Minibinder variants against a Planococcaceae YtkA-like domain-containing protein

Target, a YtkA-like domain-containing protein from Planococcaceae: MKKFAWLGIPLLLLAACGSEEAESSGTGPQVEEVKVAFNTETQAEPAEEVVLSVTITQGDEAVEDADEVVYEVWQSGDRNNSEMIPAEHTENGVYEAQINFEEEGLYYMQAHTTARSLHVMPKQELTVGDPDPASIISDDSDDAQGMDKMEDHSEH

Starting minibinder, 86 residues: SETIEALEKLLREFDDPQYSNDYLYFKVMLLAYRLRKEFERRGVDERVIEFLKEILKILYENEGKLSREELREIAEIILEIARRNQ

Predicted complex (target, then binder):
């Protein structure tokens, strides 16, 4: 009875090959993902210029020809008043823009990236100044997008 | 105008299956945002600006939940608003 030589080979090959297909979203299998990583700090001061910055790579290579990079920035709980800021490529797959924050608060920045037929949109927190934790409205709250100004909108 | 031309191009992209729903969603949201900012800068009637804000609210609350057809309908509404308020 010779069952030892049969068991080891097929199982190893199946395990090695099967784990990658679920993540593919581009043109065909084995397409490397586009990665977008923030370089921007997570802390800023009111009225100071902040450089919004990401590095875009595919595999080991810088993506210098993204079709579009737009930063969406909003205060937590107030995404309806977000600001959309187009980025410019500087070098080595780095895409930059500038913004000033007038108010203290917890903010989010999302880098909407279209490159290599993919849409990738990582999000990062940004704390401006020293906001009162009690004033922060969660994006998941029923009051989101509807801080004080939304009461007038409920007349539907 | 530049925003009207972008909306017209976006509506053609809805017919092209290479564009994902995530891409189309973002473009509808971006152009609604740009139109709102343009109208605020120009001092367009506050009722029109408020309507754009409600469209943006709908987009944000329904991220990942809008069909391609629903997104197209929203884009058509935004384009109509843009044309009527040139």
């Amino acid at each position: 009875m010779k069952k030892f030589a049969w068991l080891g080979i097929p199982l190893l090959l199946l395990a090695a090959c099967g784990s990658e297909e679920a993540e593919s979203s581009g043109t065909g299998p084995q397409v490397e993902e586009v990665k977008v990583a923030f370089n921007t700090e997570t802390q800023a001061e009111p009225a100071e210029e902040v450089v919004l910055s990401v590095t875009i790579t595919q595999g080991d290579e810088a993506v210098e020809d993204a079709d579009e990079v737009v930063y969406e920035v909003w205060q937590s709980g107030d995404r309806n008043n977000s600001e959309m800021i187009p980025a410019e490529h500087t070098e080595n797959g780095v895409y930059e823009a500038q913004i000033n924050f007038e108010e203290e608060g917890l903010y989010y920045m999302q880098a909407h990236t279209t490159a290599r037929s993919l849409h990738v949109m990582p999000k990062q927190e940004l704390t401006v100044g020293d906001p009162d934790p009690a004033s922060i409205i969660s994006d998941d709250s029923d009051d989101a997008q509807g801080m004080d100004k939304m009461e007038d909108h409920s007349e539907h | 105008s530049e925003t009207i031309e972008a909306l017209e191009k976006l509506l053609r992209e809805f017919d092209d299956p290479q564009y994902s729903n995530d891409y189309l969603y973002f473009k509808v949201m971006l152009l609604a945002y740009r139109l709102r900012k343009e109208f605020e800068r120009r001092g367009v009637d506050e009722r029109v600006i408020e309507f754009l804000k409600e469209i943006l609210k709908i987009l944000y609350e329904n991220e990942g939940k809008l069909s391609r057809e629903e997104l197209r309908e929203i884009a058509e509404i935004i384009l109509e608003i843009a044309r009527r308020n040139q």

The site was a strand surface containing target E68, V70, E83, M84, H112, T114 and H119, bordered by a loop running through R79, N80 and S82. Binder helix 2 lay against the strands through Y23, F26, M29, L30 and Y33, with a salt bridge from K27 to target E68. Helix 3 met the target loop, and binder E63 paired with target R79. All structures and binding effects here were computed, not measured.

The first design, Q18R+D22P, was expected to leave affinity about where it started. Binder position 18, in a loop, made no lasting target contact with either side chain. On helix 2, D22 had only grazed target H119, and proline only grazed H119 and M121, although the binder settled differently. The starting sequence remained the current lead.

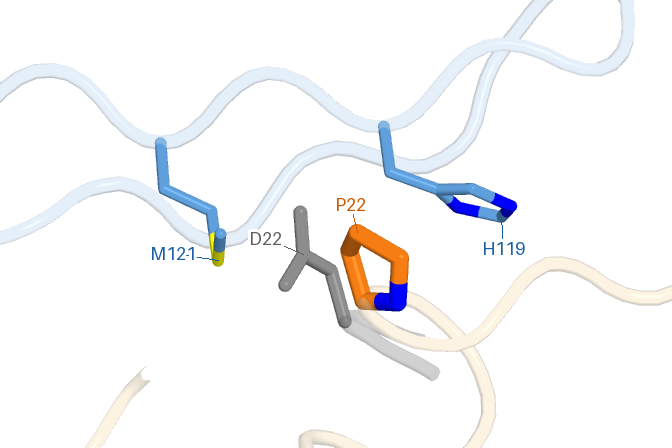
D22P beside target H119 and M121, with the old side chain gray, the new one orange and target residues blue. The close-ups each come from a single predicted structure, whose polar contacts are dashed; the text goes by what most predictions agree on, which may be fewer bonds.

F26T reduced predicted target engagement and was dropped. Binder F26 on helix 2 had rested against target V70, H112 and H119, whereas the threonine variant could not be placed reliably. A small polar side chain probably could not cover the patch that the aromatic ring had occupied.

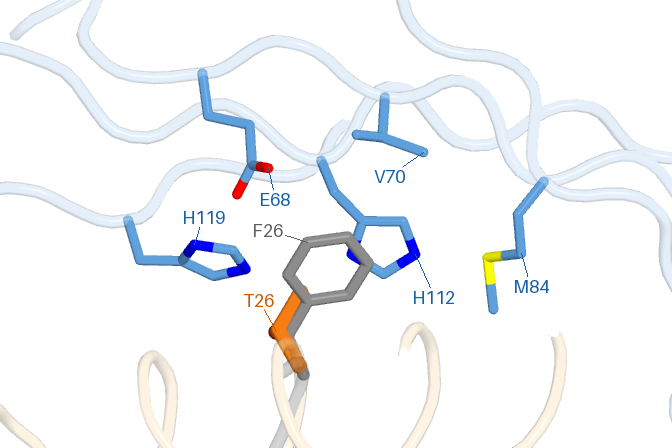
F26T laid onto the earlier design's pose, near target V70, M84, H112 and H119.

Relative to the current lead, L56K greatly strengthened the modelled association. Leucine on binder helix 3 had just brushed target N80. Lysine formed hydrogen bonds with target S82, including its backbone, and the binder changed position. Its long reach and terminal amine plausibly suited this polar loop better. This design became the current lead.

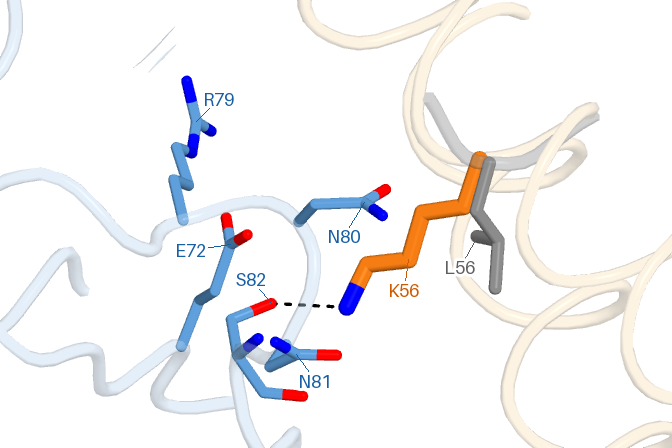
L56K near target E72, N80 and S82, with the old binder laid onto the new pose.

Predicted affinity for the I74A variant stayed about the same, and it was not kept. Neither residue at this helix 4 position held a target contact, but the binder moved. Binder K37 gained a salt bridge to target E83, and the K53 backbone a hydrogen bond to target N80. Binder M29 left target M84, and K56 lost its bond to the target S82 backbone, so gains and losses may have cancelled.

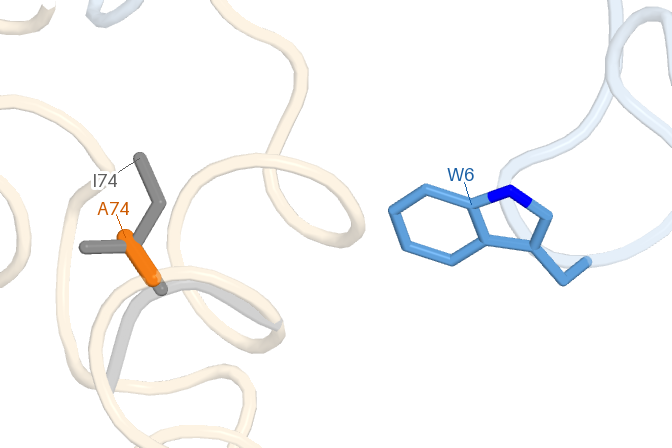
I74A with target W6.

E73Q, also on helix 4, appeared neutral for computed binding and was not carried forward. Neither side chain engaged the target consistently. Elsewhere, binder Y60 came against target E72 and gained hydrogen bonds to E72 and S82, without evident benefit.

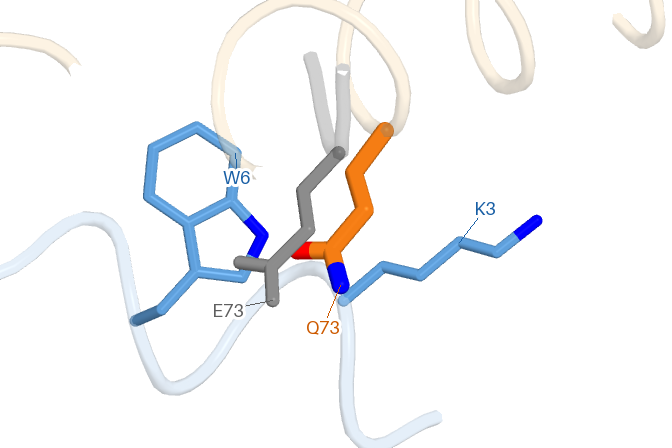
E73Q with target K3 and W6.

I77E was expected to leave affinity essentially intact, and the current lead stood. The binder's placement changed, but this helix 4 position had no persistent target partner before or after, which may be why it tolerated a charge.

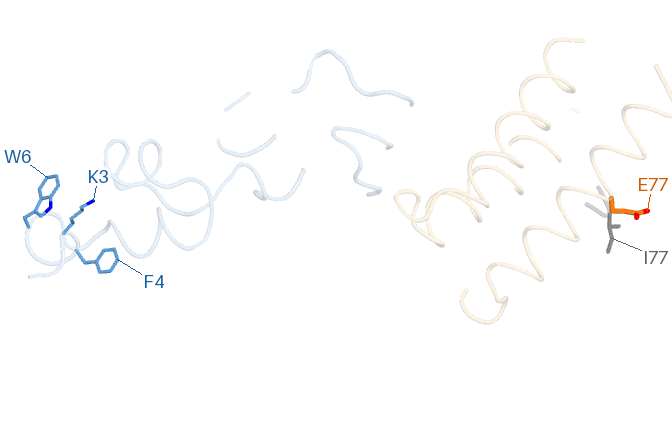
I77E with target K3, F4 and W6.

K27G+L30M sharply reduced predicted engagement and was discarded. Glycine removed the salt bridge from binder K27 to target E68, while methionine kept the contacts L30 had made with target V70 and M84. In the altered arrangement, binder D22 met target H119, and binder K56 gained a salt bridge to target E72 but lost its bond to the S82 backbone. The missing E68 pairing and glycine's tendency to loosen helices were plausible causes, though neither mutation was tested alone.

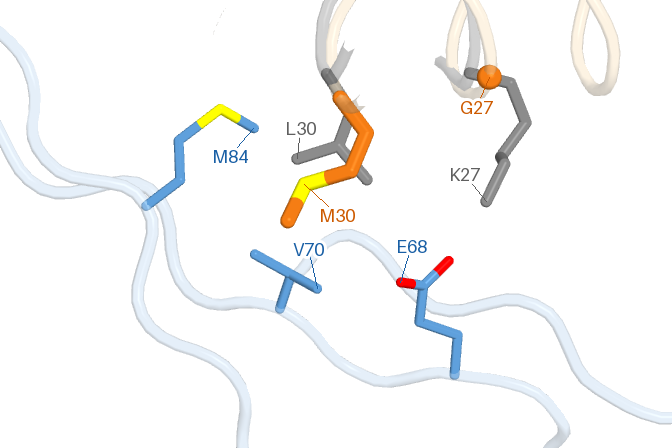
K27G+L30M beside target E68, V70 and M84.

E63R weakened the modelled association and was not kept. The glutamate, in a binder loop, had formed a salt bridge with target R79, and arginine put a positive charge near R79 instead. The binder repositioned, and a new hydrogen bond from R63 to the target S141 backbone apparently did not make up for turning attraction into repulsion.

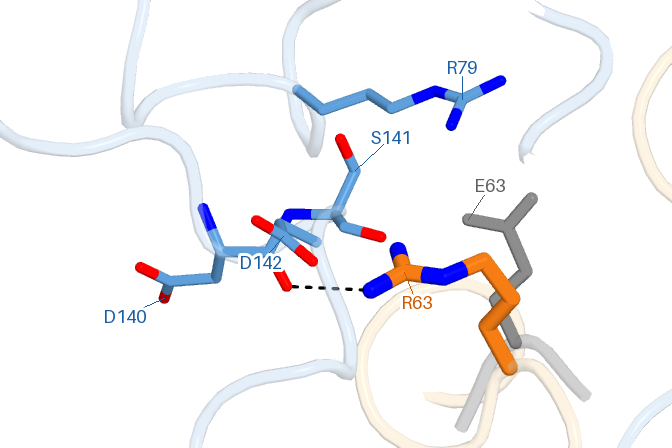
E63R near target R79, D140, S141 and D142, with the old binder laid onto the new pose.

Predicted affinity for the Y60I variant went up, and the mutation joined L56K in the current lead. Both tyrosine and isoleucine on binder helix 3 lay against target R79, so the contacts did not explain the gain. A compact aliphatic group may simply have fitted better along the arginine's hydrocarbon stem.

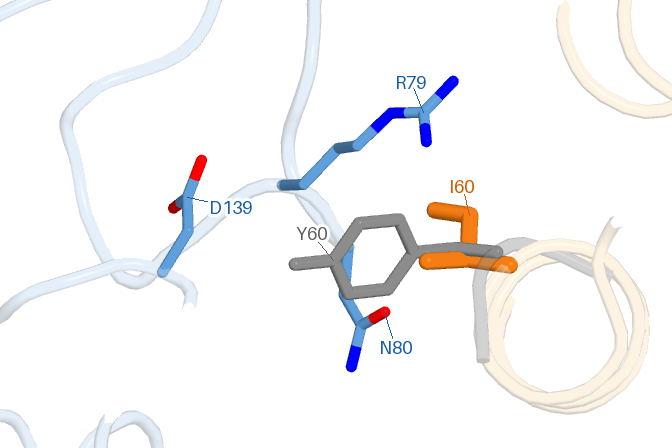
Y60I beside target R79, N80 and D139.

F26K badly hurt computed binding and was dropped. In the current lead, the binder's phenylalanine covered target V70, M84, H112 and H119, and with lysine no dependable binding arrangement emerged. Together with F26T, this suggested that the patch favored a broad nonpolar surface over either a short polar side chain or a long charged one.

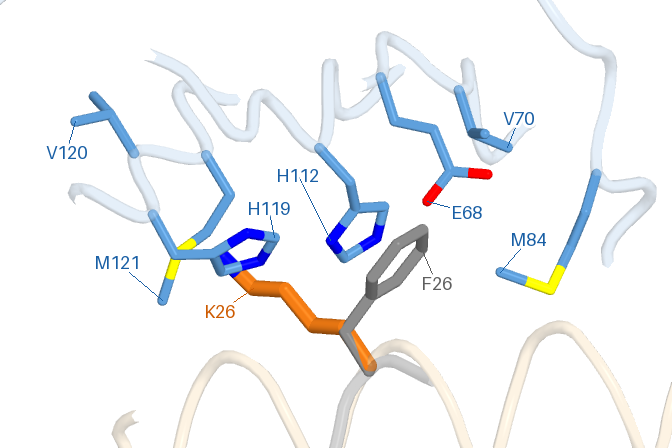
F26K laid onto the earlier design's pose, near target V70, M84, H112 and H119.

E46R+K56F was expected to leave affinity much the same, so neither mutation was retained. Position 46 on binder helix 3 had no regular target contact in either form. F56 gave up lysine's hydrogen bonds to target S82 and leaned on target N80 and M84, while binder F26 lost touch with M84. Packing may have substituted for hydrogen bonding here, since both lysine and phenylalanine engaged the target more than the original leucine had.

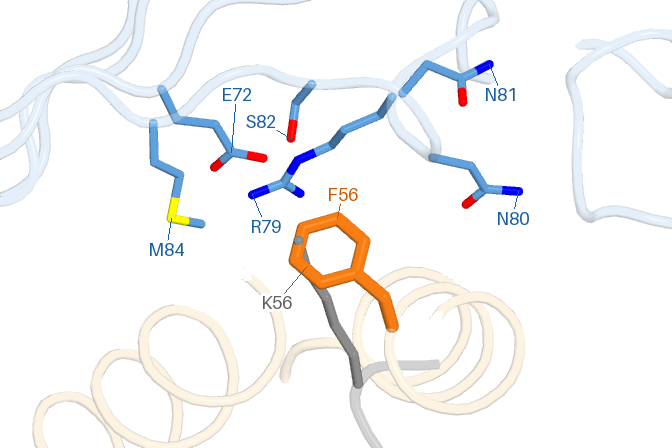
K56F beside target N80, S82 and M84.

Y25N+I58F improved predicted engagement, and both mutations entered the current lead. Neither position 25 on helix 2 nor position 58 on helix 3 made sustained target contact before or after, but binder Y23 gained a contact with target H119. An indirect adjustment of the helices was one possible explanation, and the credit could not be assigned to either mutation.

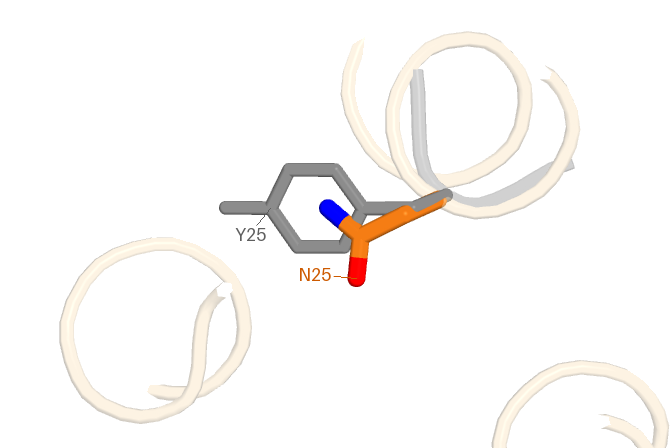
Y25N, with no target residue close enough to be drawn.

D22E did not appreciably alter the modelled association and was left out. Both acidic side chains on binder helix 2 sat against target M121, and the extra methylene reached no new partner.

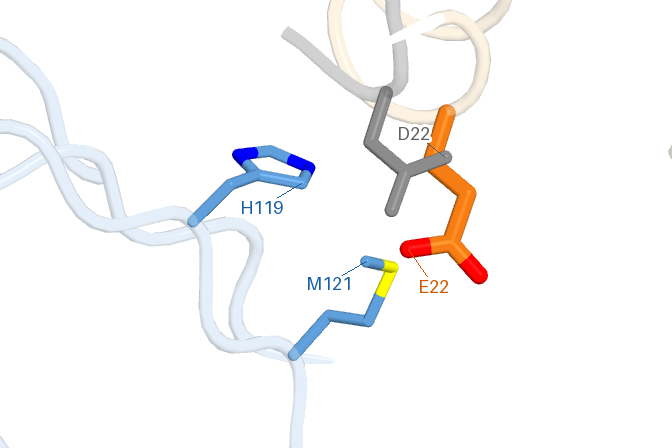
D22E beside target H119 and M121.

Predicted affinity for the R34L+I77K variant held roughly level, leaving the current lead unchanged. Binder R34 on helix 2 had by then formed a salt bridge with target E68, which leucine lost, and position 77 again had no stable target contact. The bridge may have been dispensable because binder K27 also paired with E68, or because binder K56 gained a hydrogen bond to the target N80 backbone.

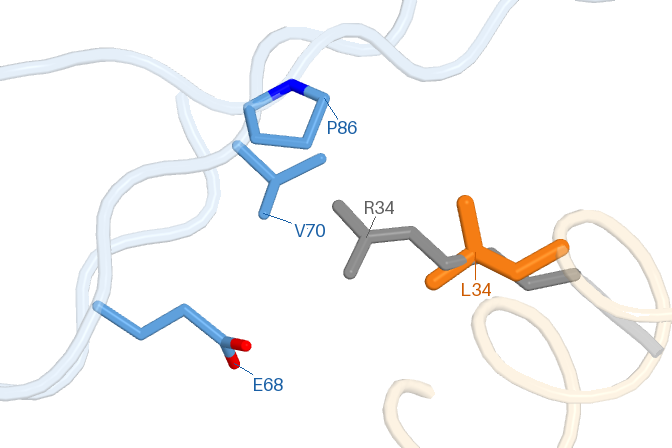
R34L beside target E68, V70 and P86.

Y23S hurt computed binding and was not kept. The tyrosine on binder helix 2 had lain across target T114 and H119, which serine scarcely reached. The salt bridge from binder K27 to target E68 also disappeared, suggesting that the ring both supplied contact surface and steadied this part of the helix on the target.

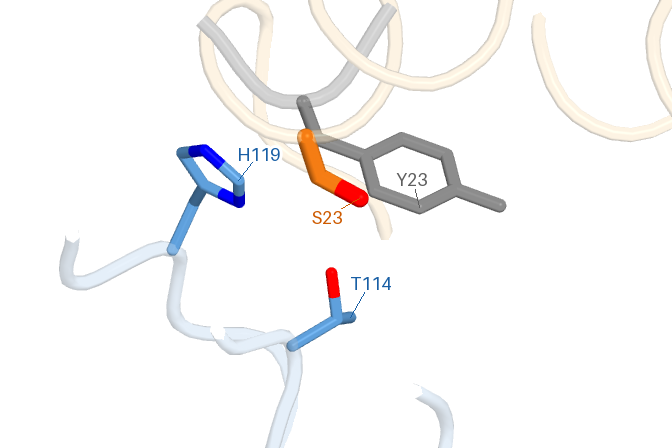
Y23S beside target T114 and H119.

Y23F+F26I was expected to lower affinity greatly and was discarded. Binder F23 kept target T114 but lost H119, and I26 retained only H112 from the patch F26 had covered. As the binder moved, Y33 lost its hydrogen bond to the target M84 backbone and R34 its salt bridge to target E68. New contacts from binder D22, K27 and K56 to target H119, E68 and M84, respectively, evidently did not compensate. The other position 26 variants made loss of that ring a likely cause, but Y23F could also have contributed.

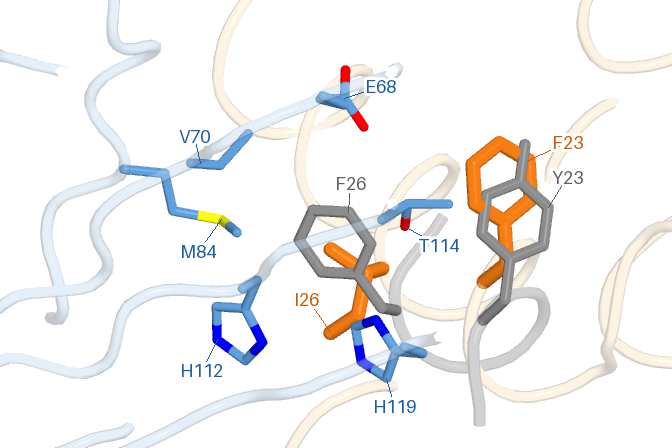
Y23F+F26I beside target V70, M84, H112, T114 and H119.

The best design of the series carried Y25N+L56K+I58F+Y60I. It ranked far above the start in predicted binding, and its interface was modelled with confidence.

Final sequence: SETIEALEKLLREFDDPQYSNDYLNFKVMLLAYRLRKEFERRGVDERVIEFLKEIKKFLIENEGKLSREELREIAEIILEIARRNQ

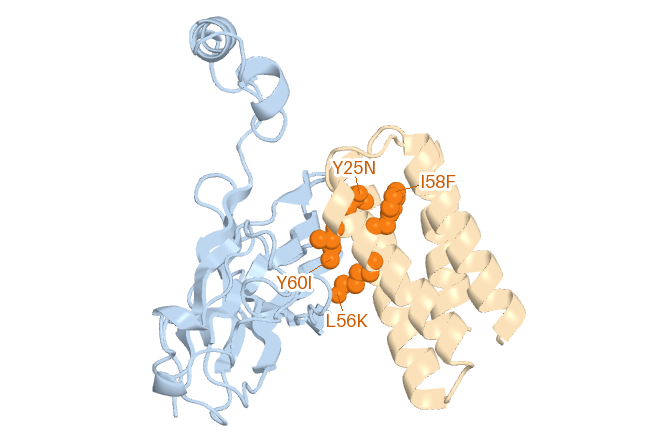
The whole final complex, with the target pale blue, the binder pale orange and the side chains that differ from the start as orange spheres.

Overall, the predictions favored a binder that laid aromatic and nonpolar side chains across the target's strands. Binder F26 on target V70, M84, H112 and H119 appeared central, with Y23 alongside on target T114 and H119. Binder M29, L30 and Y33 completed the surface around target M84, though none was varied alone. At the edges, the favored arrangement matched charges, with binder K27 opposite target E68 and binder E63 opposite target R79. The second bridge to E68, from binder R34, looked less important.

Along the target loop, the predictions preferred isoleucine to tyrosine at binder position 60 and a hydrogen-bonding lysine to leucine at 56, where phenylalanine was comparable to lysine in a double mutant. Binder N25 and F58 were favored as a pair despite lacking direct contacts, while the mutations tried at 18, 22, 46 and on helix 4 made little difference. The predictions argued against replacing the ring at 26, shrinking 23 to serine, combining glycine at 27 with methionine at 30, and placing a positive charge at 63 beside target R79.